# Design review: an antibody Fv against a BrnT family toxin

The target was a BrnT family toxin from the Terrabacteria group, possibly a single domain of it. Its site comprised a face of strands, with adjoining loops and helices near both ends of the chain.

Target sequence: MDVHQVFNGPMIINSDDREYYGENRWIGTGFLGNTIVVVVFTEKYKDTIRIISARKANKHERKEFEQELAYRLG

Starting Fv: VH: QVQLQQSGAELVKPGASVKISCKASGVTSDFSWINWVKQRPGKGLEWIGQISLSNGYTNYNGKFKGKATLTADKSSSTAYMQLSSLSSEDSAVYFCARGSGVGGFIGMDYWGQGTSVTVSS VL: DIQMTQTTSSLSASLGDRVTISCRASQDVRKFLNWYQQKPDGTVKLLIYYANKLESGVPSRFSGSGSGTDYSLTISNLEQEDIATYFCQQVRTVPWTFGGGTKLEIK

Backbone model:
């Protein structure tokens, strides 16, 4: 399962405001095939996405993602 | 360093079509989105849509569906926008801009120089 | 669609001043709000993304703040090169929309 493919589809992205030095962290929710996944990632050197973790979205996260995506009308 | 180079100015007649190119160079993240933005003289900016250079997925402003068609050639890192059934309201400068590697949802960090399209009778 | 309003279309200030440019969204945009600078020659640069994050290479005299529907860009210690038009943009919902712009002039 290639988690990087999530970045090629629609995503809901939020800042990860936890304490991390030297770079911004993001929490993205998106599609990996038919599955909704949550990825934590950074952009290193502006041009490289480094995935820190990835997991299947839980029920709450899936509901929030589906609601926000529907809200975006896209 | 990322650079976006757009094709040159276009002078076209009403009813025609035009295709504008946007070539990205300077190595980007594995996942780059190219956005297109319209600016009429003395007017603000309008987002037209975006396309993924990786897989060709598109998101459109519904206002531009039927007017603009976005395509991409991954092997040349080039995005294209075709504008159809041109009218005077389509006269504008058109920018391409790279979204960050997060699907373009955060910001457009590099912009092309703009392509002027003039529709004249 | 979310409308973005920059009520000040033109602003005049002196070198060294601090100015604040406001942007209001018709709906909550959850900090998915960017600021761009368009120079008189037409070139555009990203300054601020996600409401308050400074883009790499942008001087620290630029800062962003806000949440919900109300956002601002602050430029401290104005310099001649800051002559430009400044646009906000929401990226929470498609279509992504821009404010009308605020033209900054140095007197």
């Amino acid at each position: 399962m290639d988690v990087h493919q999530v970045f090629n589809g629609p995503m809901i992205i939020n800042s990860d405001d936890r304490e991390y030095y030297g770079e911004n962290r993001w929490i993205g929710t998106g599609f990996l095939g038919n599955t909704i996944v949550v990825v934590v990632f950074t952009e290193k050197y502006k041009d490289t996405i480094r995935i820190i973790s990835a997991r299947k979205a839980n029920k709450h996260e899936r509901k929030e993602f589906e609601q926000e995506l529907a809200y975006r009308l896209g | 360093q990322v650079q976006l180079q757009q094709s040159g100015a276009e002078l076209v007649k009403p009813g025609a079509s035009v295709k504008i190119s946007c070539k990205a160079s300077g190595v980007t993240s594995d996942f780059s989105w190219i956005n297109w933005v319209k600016q009429r003289p003395g007017k603000g900016l309008e987002w037209i849509g975006q396309i993924s250079l990786s897989n060709g997925y598109t998101n459109y402003n519904g206002k531009f569906k039927g007017k603009a068609t976005l395509t991409a050639d991954k092997s040349s890192s080039t995005a294209y926008m075709q504008l159809s059934s041109l009218s005077s309201e389509d006269s504008a400068v058109y920018f391409c801009a790279r979204g960050s590697g997060v699907g373009g949802f955060i910001g457009m960090d590099y912009w092309g120089q703009g392509t002027s399209v003039t529709v004249s009778s | 669609d979310i409308q973005m309003t920059q009520t000040t279309s033109s602003l005049s200030a002196s070198l060294g001043d601090r100015v604040t440019i406001s942007c209001r969204a018709s709906q909550d945009v959850r900090k998915f709000l960017n600021w761009y600078q368009q120079k008189p020659d037409g070139t555009v640069k990203l300054l601020i993304y996600y409401a308050n994050k400074l883009e790499s290479g942008v001087p620290s005299r630029f800062s962003g703040s806000g949440s919900g529907t109300d956002y601002s860009l602050t430029i401290s210690n104005l310099e001649q090169e800051d002559i430009a038009t400044y646009f906000c943009q929401q990226v929470r919902t498609v279509p992504w929309t821009f404010g009308g712009g605020t033209k900054l002039e140095i007197k």

Numbering is sequential along each chain. Binder residues carry VH or VL, and unprefixed residues are the target's. Every structure and binding outcome here came from computation rather than experiment.

In the starting model, CDR-H1 and CDR-H2 met the helix around F7 and N8, while CDR-H3 covered I13, W26 and F41 on the strands. VL reached from N24 to the helix bearing E68, Y71 and R72. Each candidate was built on the best design so far, called the parent.

## CDR-H1 and the target's N-terminal helix

The substitution set VH F31K + VH S52K + VH Y57L + VL R30Y was predicted to underperform the parent. VH F31 had rested against H4, F7, N8 and I49, VH S52 had hydrogen-bonded to N8, VH Y57 had grazed N8, and VL R30 had paired with E68. The candidate had no reliable pose, though lysine plausibly suited the partly hydrophobic patch poorly.

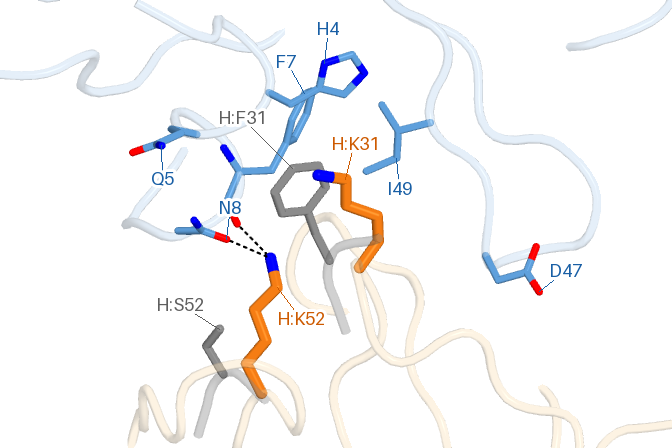
VH F31K + VH S52K near target H4, F7, N8 and I49, with old side chains gray, new ones orange and target residues blue. Only one of the repeated predictions is pictured each time, with dashes for its possible hydrogen bonds; the text counts only contacts that most of the models share.

In this binder, VH F31V + VH F105T + VL Y50L reduced predicted binding. Aromatic rings were removed from the F7 patch, from P10 and M11, and from S15 and W26, respectively. Lost packing was a reasonable suspect, but the new pose was too uncertain to tell.

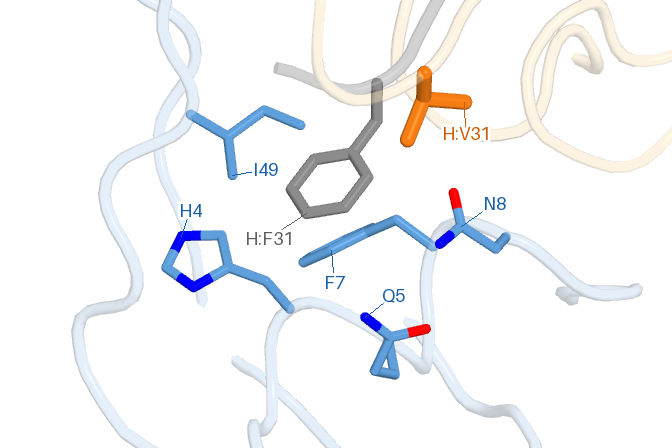
VH F31V near target H4, F7, N8 and I49.

For VH F31Q + VH S54N + VL R30I + VL F32I, the short version was a prediction of worse binding. Besides the F7 patch and the E68 salt bridge, this affected VH S54, which had hydrogen-bonded to N8, and VL F32, which had touched I13. No dependable pose emerged to separate the effects.

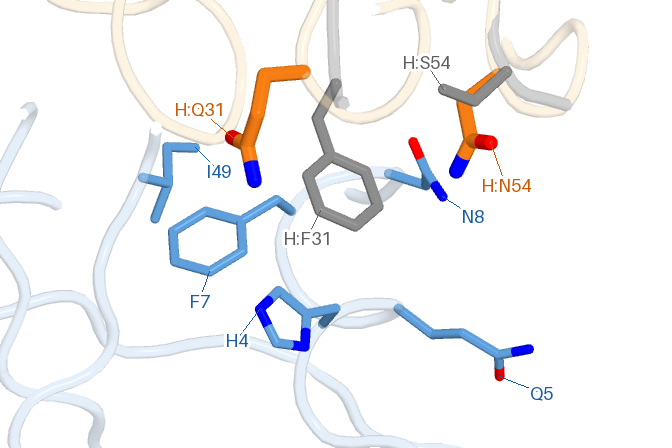
VH F31Q + VH S54N laid onto the parent's pose, near target F7, N8 and I49.

The VH D30G + VH F31S + VL R30Q candidate was expected to associate less readily than the parent. VH D30 had lacked a steady partner, whereas serine removed the neighbouring ring. Again the Fv could not be placed reliably. Every candidate so far had lost that ring, which suggested a role without isolating it. The starting design remained the parent.

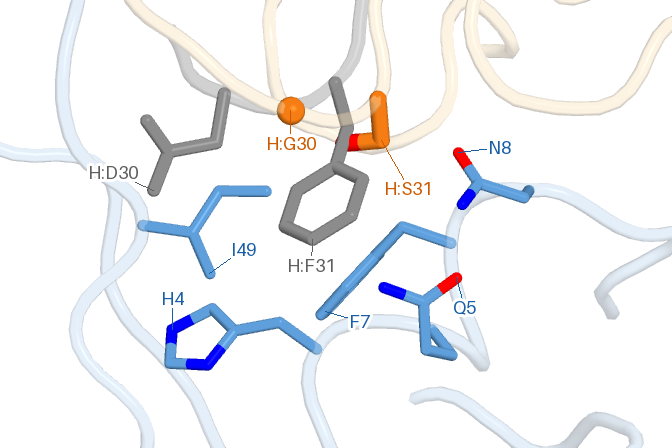
VH F31S + VH D30G near target H4, Q5, F7 and N8.

## The VL loops, from the target's C-terminal helix to W26

Relative to the parent, VH S52A + VL T93R + VL V94L was predicted to bind better. In CDR-L3, VL R93 kept the packing against Y71 and R72 and added a hydrogen bond to the Y71 backbone. VL L94 lay against R72, which valine had only brushed, and bonded to it backbone to backbone. VL W96 also reached R72, although VL R92 lost its backbone bond there and VH A52 gave up the bond to N8.

A closer fit along the helix may have outweighed those losses. All three substitutions were carried forward.

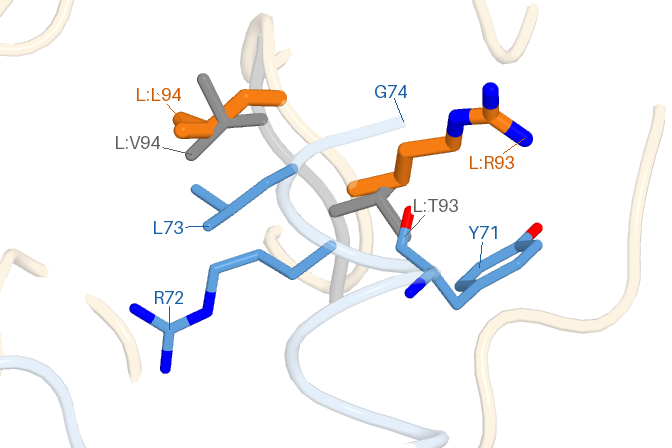
VL T93R + VL V94L near target Y71, R72 and L73.

The substitution VL Y50F matched the parent in predicted binding. This CDR-L2 ring still covered S15 and W26 without its hydrogen bond to the S15 backbone, while the VH G101 backbone gained one to E43. The hydroxyl seemed dispensable, but the parent was kept.

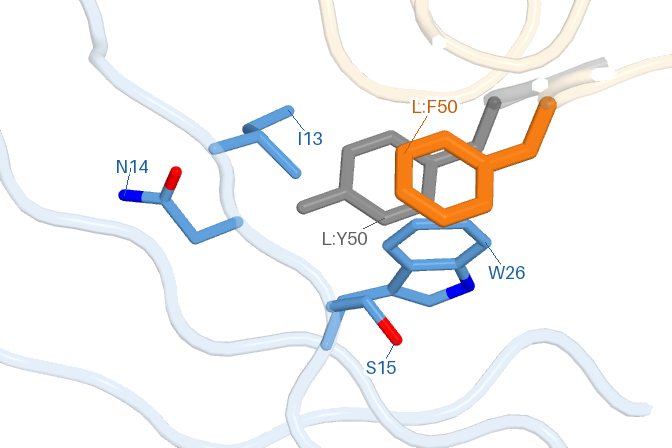
VL Y50F near target S15 and W26.

In this binder, VL R30D did not alter computed binding. Reversing the CDR-L1 charge broke the E68 salt bridge and left aspartate without a steady partner. Either the bridge contributed little or new packing elsewhere, on P10, M11 and L73, compensated. The substitution was not adopted here.

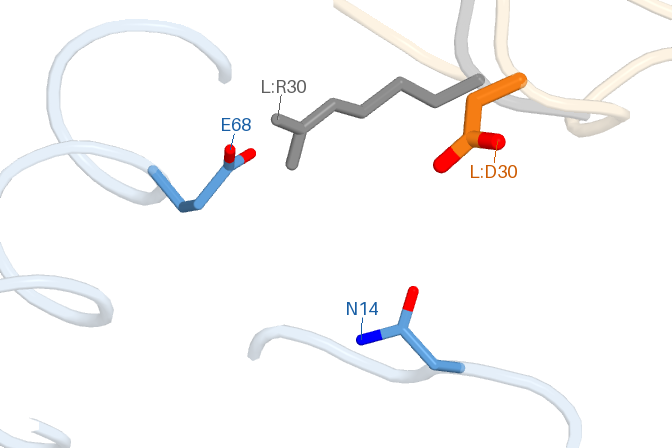
VL R30D near target N14 and E68.

In short, VH S54Y + VH G101F + VL Y50T + VL K53D likely meant worse binding, as modelled. VH Y54 exchanged a hydrogen bond for packing at N8, and VH F101 reached W26, F41 and E43, where glycine had only skimmed F7 and I49. However, VL T50 let go of S15 and W26, VL D53 left N24 and W26 for a salt bridge with R18, and VL F32 lost I13. The VL losses may have dominated, and the parent stood.

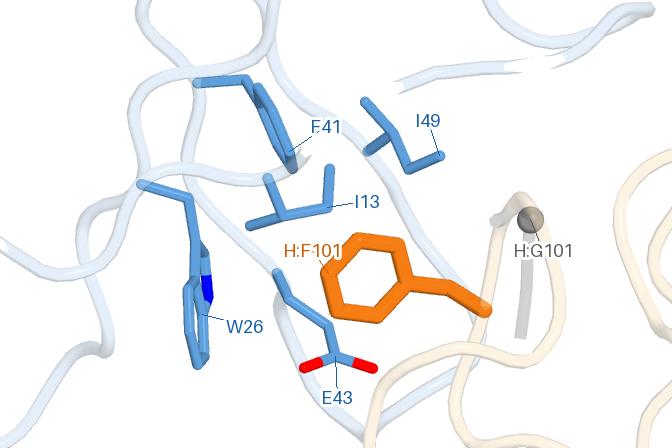
VH G101F near target W26, F41 and E43.

## CDR-H3 and the target's strands

The VH V102L candidate was predicted to associate as readily as the parent. Valine had touched F7; leucine instead met P10 and made a backbone hydrogen bond to R72, which VL W96 no longer contacted. This apparently even trade was not kept.

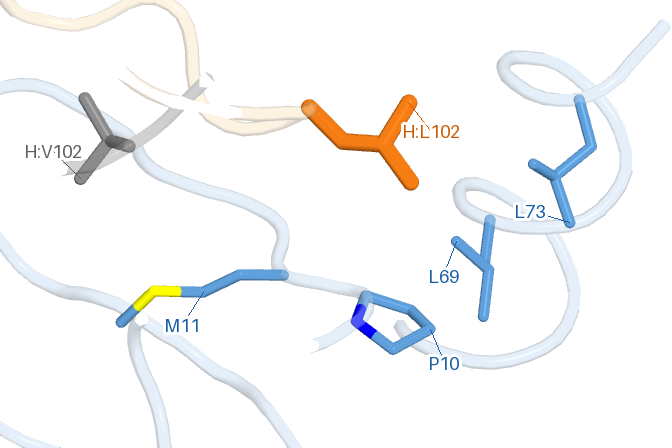
VH V102L near target P10, M11 and L73, with the parent laid onto the new pose.

Relative to the parent, VH I106F was predicted to bind far better. Isoleucine had rested on W26 alone, whereas phenylalanine spanned I13, W26, F41 and E43. The broad ring probably covered this largely hydrophobic surface more completely. VH W33 also gained a bond to the F7 backbone and packing against N8 and G9, while VL W96 lost R72. This candidate became the parent.

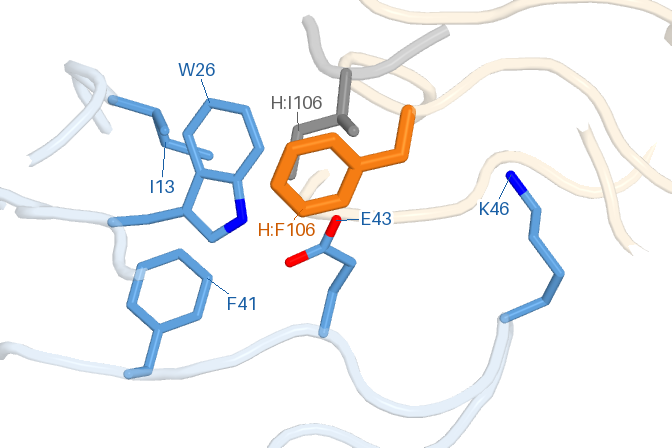
VH I106F near target I13, W26, F41 and E43.

The set VH F31Y + VH V102P + VH G103M + VL R30D was computed to outperform the parent. VH Y31 kept a ring against H4, F7 and I49 and added a hydrogen bond to the I49 backbone, while neighbouring VH D30 bonded to Q5. VH P102 retained F7 and M11 but exchanged I13 for F41. VH M103 met P10 and M11, where glycine had offered no lasting contact. VL D30 again gave up E68.

Added nonpolar coverage and hydrogen bonding plausibly helped, though no single substitution could be credited. All four were carried forward.

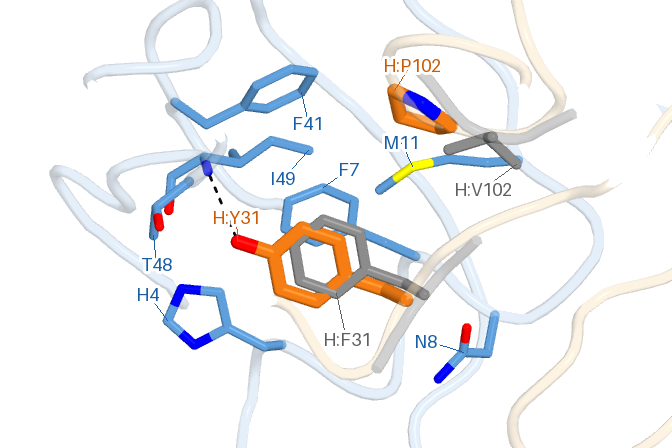
VH F31Y + VH V102P near target H4, F7, M11, F41 and I49.

In this binder, VH F105L left predicted binding about the same. Leucine kept the I13 contact and also reached R72, while VH P102 lost F41. A nonpolar side chain without a ring seemed sufficient here. The parent was unchanged.

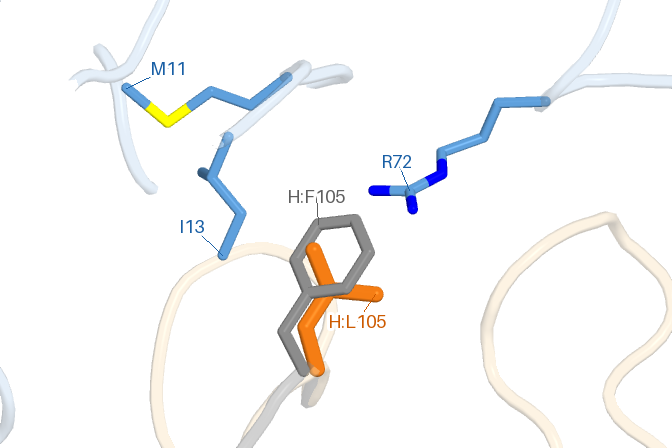
VH F105L near target M11, I13 and R72.

## Around target E43 and K44

The brief verdict on VH D109I + VL Y49E + VL Y50F was worse expected binding. VH I109 lost the CDR-H3 salt bridge to K44 and scarcely reached D47. Framework residue VL Y49 had hydrogen-bonded to E43 and rested against it; glutamate put a like charge there instead. VL F50 kept its packing and had been neutral alone, so the charge changes were the likelier cause. None was kept.

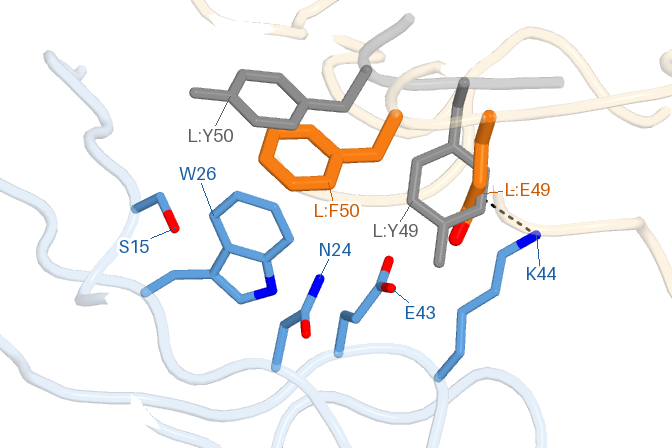
VL Y50F + VL Y49E near target S15, W26, E43 and K44.

The VH Y57R + VH F105L + VH D109R + VL L94W candidate was predicted to associate far less readily than the parent. VH R57 kept P10 and added a bond to the N8 backbone, while VH L105 and VL W94 preserved their predecessors' contacts. VH R109 abandoned K44 for E43 and K46. Elsewhere, VH D30 lost Q5, VH W33 lost G9 and VH A52 lost N8. Those losses may have mattered, but the contacts did not explain so large a drop. The parent stayed.

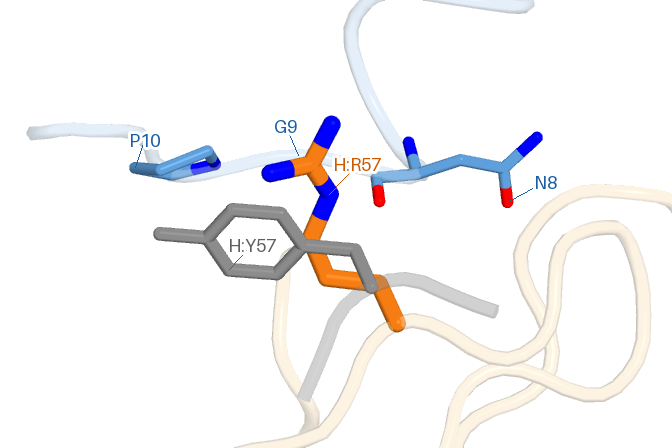
VH Y57R near target N8, G9 and P10.

Relative to the parent, VH P102D + VH F106I + VL R93W was predicted to bind far worse. VH D102 left F7 and F41 for P10 and the M11 backbone. VH I106 withdrew from the strands to K44, and VL W93 kept R72 but lost Y71. Undoing the earlier phenylalanine gain probably contributed, as might a charge near nonpolar residues. The set was dropped.

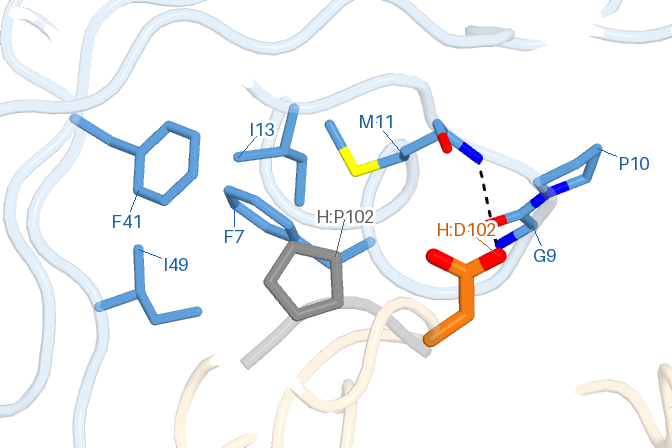
VH P102D near target F7, P10, M11 and F41.

The substitution VH F106L was computed to match the parent. The pose shifted: leucine kept W26 and E43, lost I13 and F41, and gained packing and a backbone hydrogen bond at K46. VH P102 picked up I13 and I49, perhaps compensating. A ring was therefore not essential in this background, although the parent was retained.

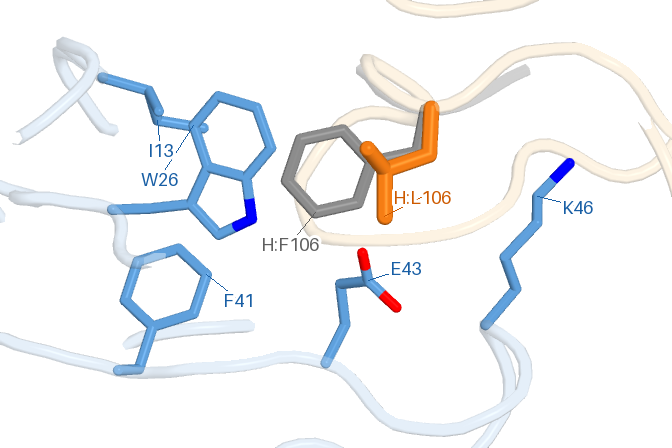
VH F106L near target I13, W26, F41, E43 and K46.

## The whole interface

The best design carried VH F31Y + VH S52A + VH V102P + VH G103M + VH I106F + VL R30D + VL T93R + VL V94L, and was predicted to bind far better than the starting Fv.

Final Fv: VH: QVQLQQSGAELVKPGASVKISCKASGVTSDYSWINWVKQRPGKGLEWIGQIALSNGYTNYNGKFKGKATLTADKSSSTAYMQLSSLSSEDSAVYFCARGSGPMGFFGMDYWGQGTSVTVSS VL: DIQMTQTTSSLSASLGDRVTISCRASQDVDKFLNWYQQKPDGTVKLLIYYANKLESGVPSRFSGSGSGTDYSLTISNLEQEDIATYFCQQVRRLPWTFGGGTKLEIK

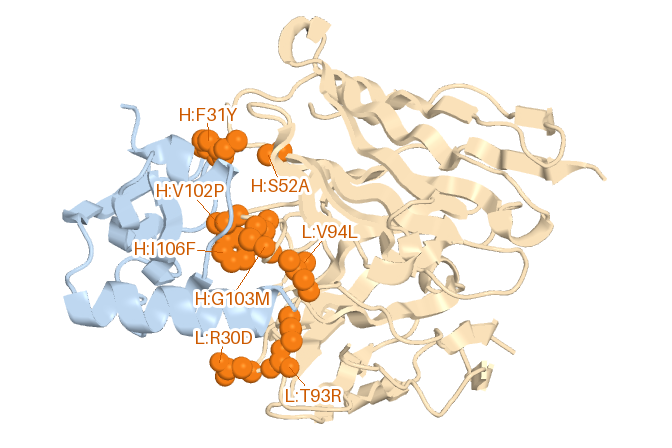
The final complex, with the target pale blue, the binder pale orange and side chains that differ from the start as orange spheres.

The predictions favored nonpolar coverage of I13, W26 and F41 by CDR-H3. Phenylalanine at VH 106 gave the only isolated gain, although leucine matched it in the later, remodelled loop. Support for the other choices came from combinations: tyrosine at VH 31 against F7 and I49, proline and methionine at VH 102 and VH 103 around M11, and arginine and leucine at VL 93 and VL 94 along Y71 to L73.

The predictions also favored keeping an acid at VH 109 opposite K44, tyrosine at VL 49 beside E43, and a ring at VL 50 over W26. The VL R30 salt bridge, VL Y50 hydroxyl and VH F105 ring each appeared expendable. The changes to avoid, all inferred from combined substitutions, were removing the rings at VH 31 or VL 50, placing an acid at VH 102 or VL 49, and breaking the pairing with K44.